The target was a CENP-V/GFA domain-containing protein from Elsinoaceae, possibly a single domain of it: MSDTQSSDETVTGSCLCKAVTYKATGTPMIKTICHCYNCRKASGGPMQGSSVYLKQQVAITGDSALKTYSDPATDSATPFNRLFCTGCGSQMFGWSPLAERMMGQQILAVNTGTLDREFVNAWTPTNEQYCETKGCWVPRLVGEEGMGRFKRSMMGDKAE

The starting design was an 87-residue minibinder: GREKRIAYLFREIKNLAKHLKEEVDDPDQELTPSLAVRMYMLKQKHKNFAKIFEGVEGEEYDELYDFMKDVIKRMKKFLKRVARKAQ

Two binder helices formed most of the interface. They met a methionine-rich target surface comprising a helix (Leu98 to Met103), a loop (Ser153 to Lys158) and strand residues including Met29, Ile30, Asn127 and Phe150, with another loop (Asp75 to Thr78) at the edge. No design was made or assayed, and all structures and outcomes here are predictions.

## Step 1: Valine to alanine

With V37A, the design was expected to be a much weaker binder and was set aside. Val37, in the binder's second helix, had rested against target Met29 and Ile30. The variant could not be placed reliably on the target, suggesting that the starting interface depended on this small hydrophobic contact.

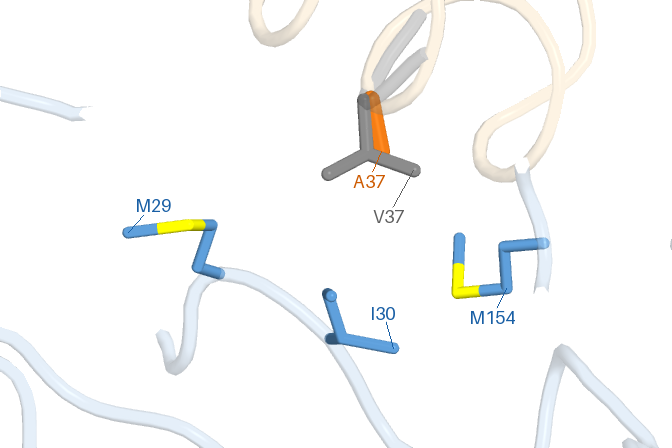
V37A overlaid on the earlier pose near target Met29, Ile30 and Met154, with the old side chain gray, the new one orange and target residues blue. Throughout, dashed lines are the polar contacts of just the one model drawn; the description keeps to bonds found in a majority of the models.

## Step 2: A residue in each helix

L16M/M41K ranked far lower and was dropped. Binder Leu16 had lain against target Met155, sharing a backbone hydrogen bond with it, while binder Met41 touched Met103 and Met155. No dependable binding arrangement emerged. Placing a lysine charge among methionines was plausibly costly, although the two edits were not separated.

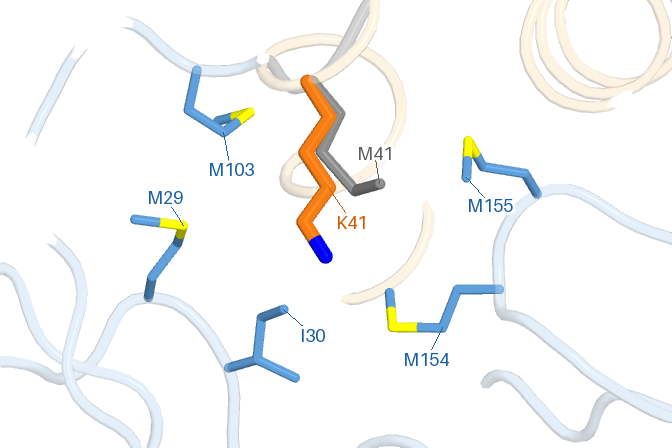
M41K overlaid on the earlier pose among target Met29, Ile30, Met103, Met154 and Met155.

## Step 3: Near the amino terminus

The modelled interaction got stronger with R5M, which became the best design so far. In the binder's first helix, Met5 touched target Thr78 and Leu98 just as Arg5 had, so the contacts alone did not explain the gain. Removing a positive charge near target Arg101 may have contributed.

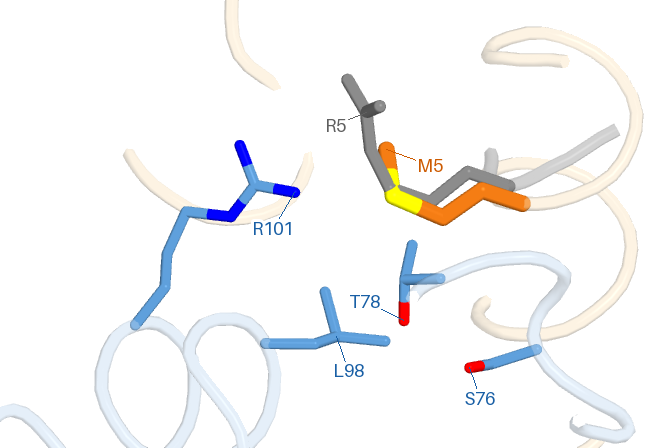
R5M beside target Ser76, Thr78, Leu98 and Arg101.

## Step 4: Two polar replacements

L9Q/Y40K was expected to hurt and was not kept. Binder Gln9 preserved the leucine's contacts with target Leu98 and Met102. Binder Lys40, however, found no lasting partner, whereas the tyrosine had covered target Met29 and Met103 and hydrogen-bonded to Gln105. Binder Val37 and Met41 also traded contacts with Met29 and Met103, respectively, for Met154. Losing the aromatic ring was the likelier cause, though it was not isolated.

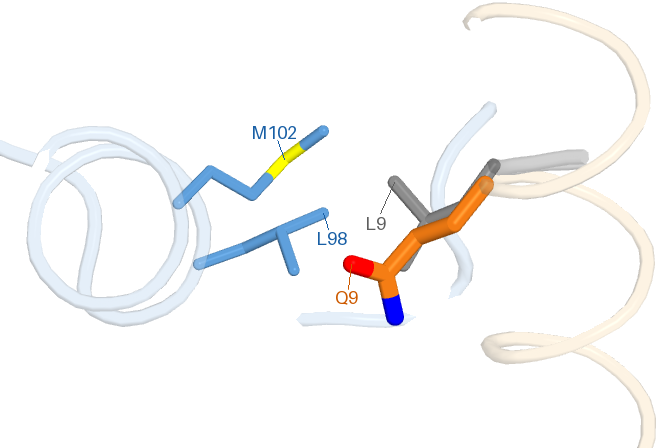
L9Q next to target Leu98 and Met102.

## Step 5: Along the first helix

N15S/H19N ranked higher and was carried forward. Binder Asn15 had only grazed target Met155, but Ser15 hydrogen-bonded to its backbone. Binder Asn19 exchanged the histidine's packing at Gly156 and Asp157, and its hydrogen bond to Asp157, for bonds to the backbone of Met155 and Gly156. Short polar side chains seemed to suit this loop's available peptide groups, with the credit belonging to the pair.

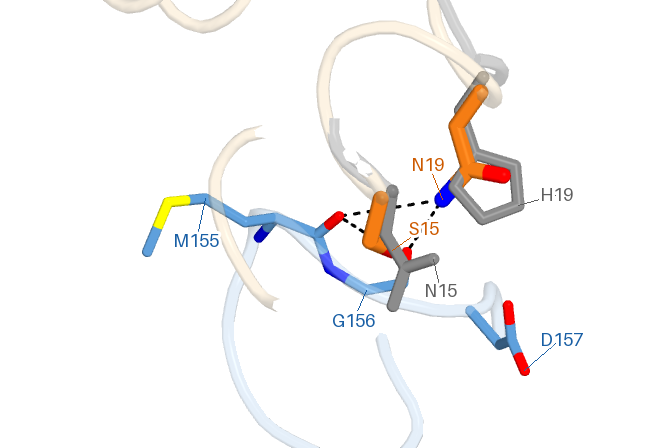
N15S and H19N alongside target Met155, Gly156 and Asp157.

## Step 6: Arginine to glutamine

R38Q was expected to make a much weaker binder, so the arginine stayed. Gln38, in the binder's second helix, still touched target Phe150 and hydrogen-bonded to the Met154 backbone, but no longer packed against Met154. Binder Val37 lost target Met29, and binder Met41 lost Met103. Arginine's long side chain apparently helped seat the helix, outweighing any repulsion from target Lys158 nearby.

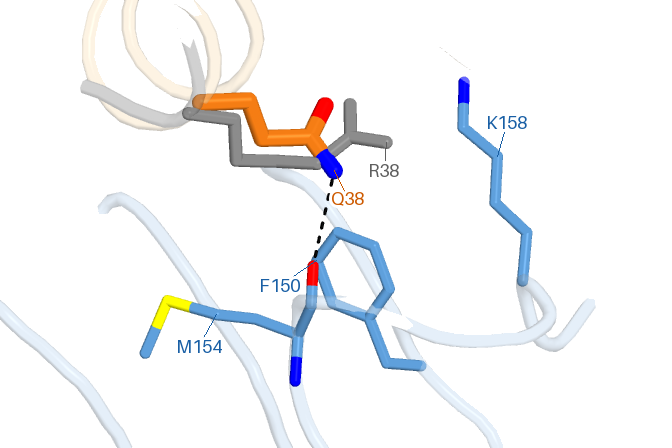
R38Q near target Phe150, Met154 and Lys158.

## Step 7: Lysine to phenylalanine

The edit K45F was expected to help and joined the best design so far. Lys45, in the binder's second helix, had by then contacted only target Met102. The phenylalanine reached Met102, Met103 and Met155, and binder Ile13 gained a contact with Met102. Aromatic rings pair well with methionine's polarizable sulfur, and this one probably filled the hydrophobic cluster better than a charged chain could.

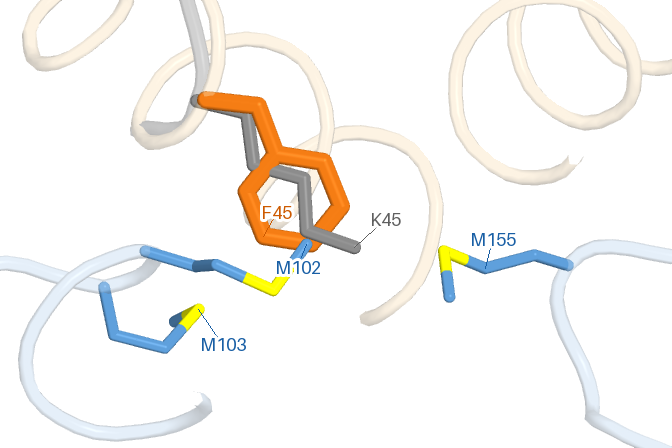
K45F among target Met102, Met103 and Met155.

## Step 8: Position 37 revisited

Tried on the current background, V37A left the ranking essentially unchanged and was not adopted. Binder Ala37 merely brushed target Met29, Ile30 and Met154, giving up the valine's firmer contact with the first two. The contrast with step 1 suggested that the edits accumulated since then had made the interface less reliant on this position.

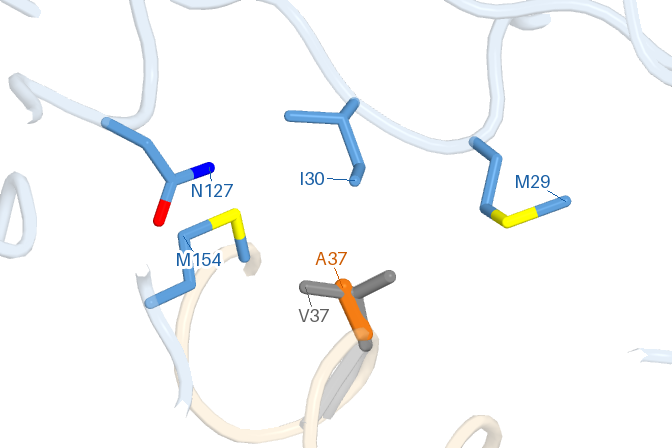
V37A facing target Met29, Ile30, Asn127 and Met154.

## Step 9: Positions 9 and 38

The modelled interaction got much weaker with L9K/R38Y, and the pair was discarded. Binder Leu9 had adjoined target Leu98 and Met102, while binder Arg38 had engaged Phe150 and the Met154 backbone. The variant's placement was too uncertain to assign new contacts. A charge against the hydrophobic helix or the loss of the arginine could each have been responsible.

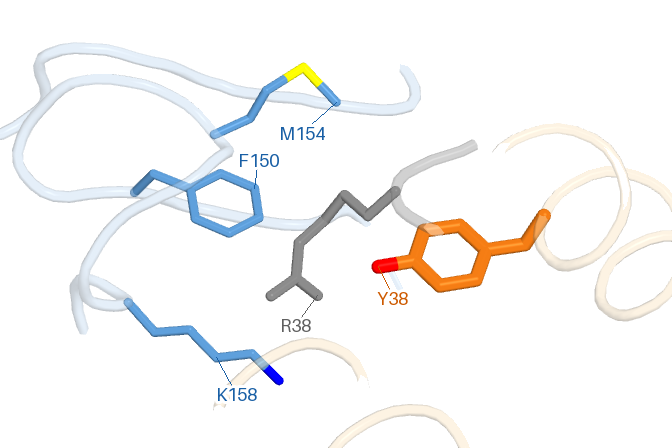
R38Y overlaid on the earlier pose near target Phe150, Met154 and Lys158.

## Step 10: Tyrosine to histidine

Y8H ranked about level with the best design so far, which retained tyrosine. In the binder's first helix, His8 maintained the contacts with target Asp75 and Ser76 and added a hydrogen bond to the Asp75 backbone. At this peripheral site, the bond may simply have replaced one to water.

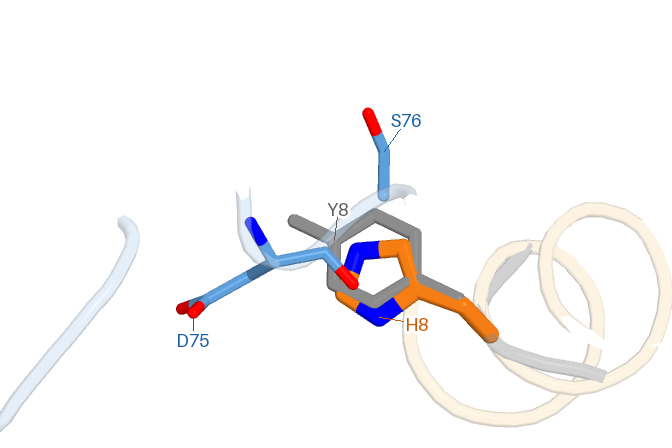
Y8H against target Asp75 and Ser76.

## Step 11: Positions 9 and 34

L9A/S34N was expected to be a stronger binder, and both edits were kept. Asn34, early in the binder's second helix, retained the serine's hydrogen bond to target Asn127, added one to the Thr126 backbone, and nestled against Gly148 and Phe150. Binder Ala9 gave up Leu98 and scarcely reached Met102, while binder Tyr8 picked up Leu98. Binder Arg38 lost its hydrogen bond to the Met154 backbone. The asparagine's wider reach offered a plausible explanation, but neither edit was tried alone.

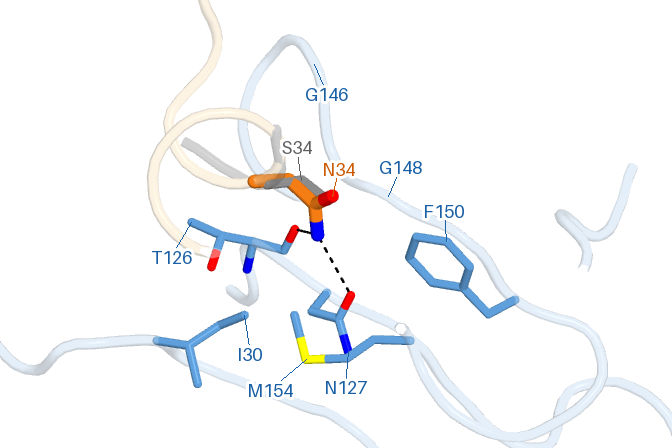
S34N amid target Ile30, Thr126, Asn127, Gly146, Gly148, Phe150 and Met154.

## Step 12: Phenylalanine to leucine

F45L ranked lower, and phenylalanine remained. Binder Leu45 held on to target Met102 but lost Met103 and Met155, leaving the same limited contact as the lysine in step 7. Hydrophobicity alone therefore appeared insufficient, and the ring's breadth probably let it bridge the target's helix and loop.

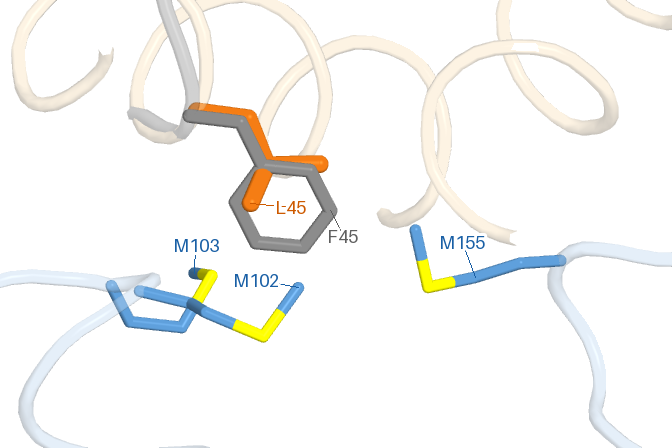
F45L with target Met102, Met103 and Met155.

## Step 13: Two amides replaced

The pair Q44F/N48F was expected to hurt and was rejected. In the binder's second helix, Gln44 had hydrogen-bonded to the backbone of target Met103, and Asn48 to that of Met102 and Met103. Both phenylalanines touched Met103, with Phe44 also reaching Gln105 and Phe48 reaching Gly104, but neither could form those bonds. Carbonyls at the end of a helix lack their usual partners, which probably made amides the better match.

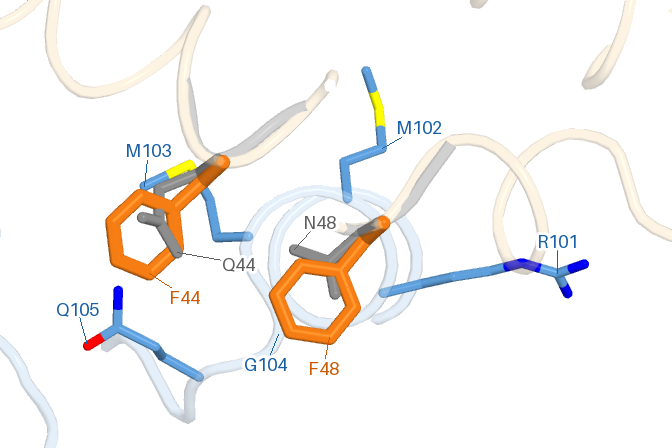
Q44F and N48F beside target Arg101, Met102, Met103, Gly104 and Gln105.

## Step 14: A hydroxyl and a charge

Y8F/E54K made no appreciable difference to the modelled interaction and was not retained. Binder Phe8 reproduced the tyrosine's contacts with target Asp75, Ser76 and Leu98, suggesting that the hydroxyl was dispensable. Glu54, in a binder loop, had originally formed a salt bridge with target Arg101 but now only skimmed it, as did Lys54. This may explain why reversing the charge was tolerated.

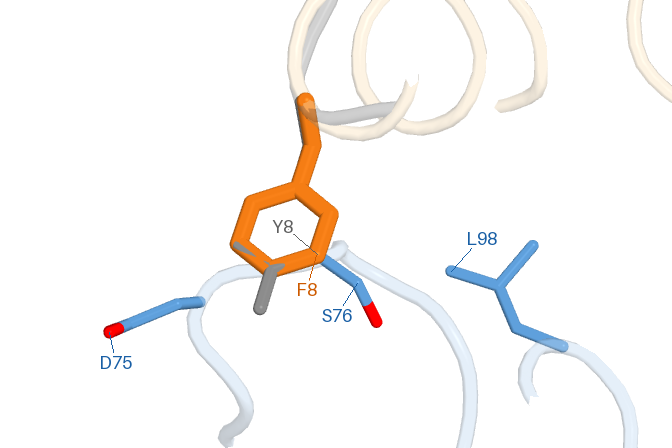
Y8F near target Asp75, Ser76 and Leu98.

## Step 15: Positions 5 and 34

With M5E/N34S the ranking held roughly steady, and the best design so far stood. Binder Glu5 kept the contacts with target Thr78 and Leu98 and added a salt bridge to Arg101. Binder Ser34 retained only the hydrogen bond to Asn127, while binder Arg38 recovered its bond to the Met154 backbone. Gains and losses may have cancelled, or both edits may have mattered little.

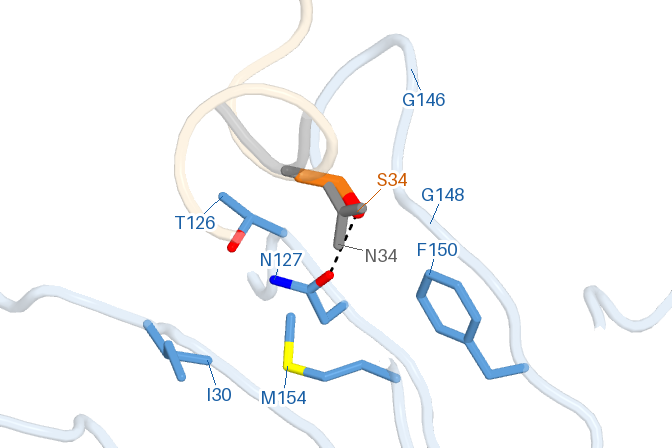
N34S amid target Ile30, Thr126, Asn127, Gly146, Gly148, Phe150 and Met154.

## Step 16: Glutamate to isoleucine

E12I was expected neither to help nor to hurt, and glutamate was kept. In the binder's first helix, Ile12 lost the hydrogen bond to target Ser153, stayed against Met155 and gained Met102. The polar and hydrophobic contacts seemed to be an even trade.

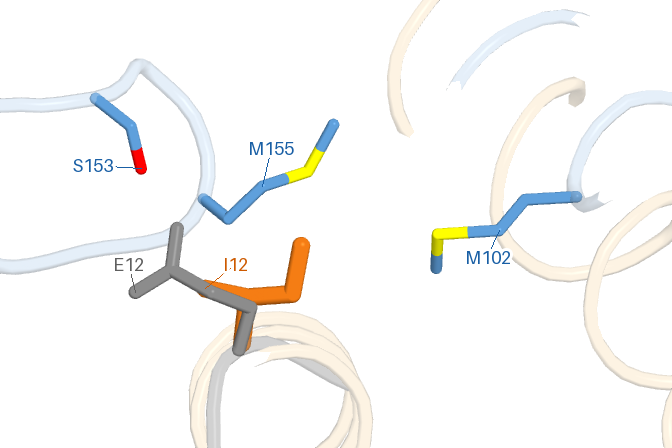
E12I near target Met102, Ser153 and Met155.

## What the predictions favored

The best design overall carried R5M/L9A/N15S/H19N/S34N/K45F. It was expected to be a much stronger binder than the starting design, and its interface was modelled with confidence.

Its sequence was: GREKMIAYAFREIKSLAKNLKEEVDDPDQELTPNLAVRMYMLKQFHKNFAKIFEGVEGEEYDELYDFMKDVIKRMKKFLKRVARKAQ

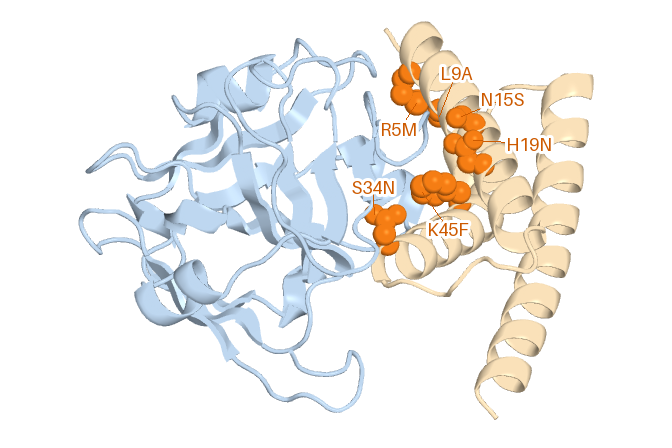
The final complex, with the target pale blue, the binder pale orange and side chains differing from the start as orange spheres.

The predictions favored a hydrophobic center against target Met102, Met103 and Met155. Phenylalanine at binder position 45 outperformed both lysine and leucine. Binder Leu16, Tyr40 and Met41 also covered this cluster, although they were only changed in paired edits. Arginine was preferred at binder position 38, beside target Phe150 and Met154, despite the neighboring positive charge. Binder Val37 mattered greatly at first and little later.

Around that center, the models favored polar side chains able to hydrogen-bond to the target backbone: binder Ser15 and Asn19 at Met155 and Gly156, Gln44 and Asn48 at the end of the target helix, and, less certainly, Asn34 at Thr126. Binder position 5 did better with methionine than arginine, and positions 8, 12 and 54 tolerated the alternatives tried.

The changes to avoid, on these predictions, were replacing binder Arg38, shrinking Phe45 and exchanging the amides at 44 and 48 together for aromatic rings. Lysine at binder positions 9, 40 or 41 also warranted caution, since each faced target methionines and appeared only in pairs that ranked lower.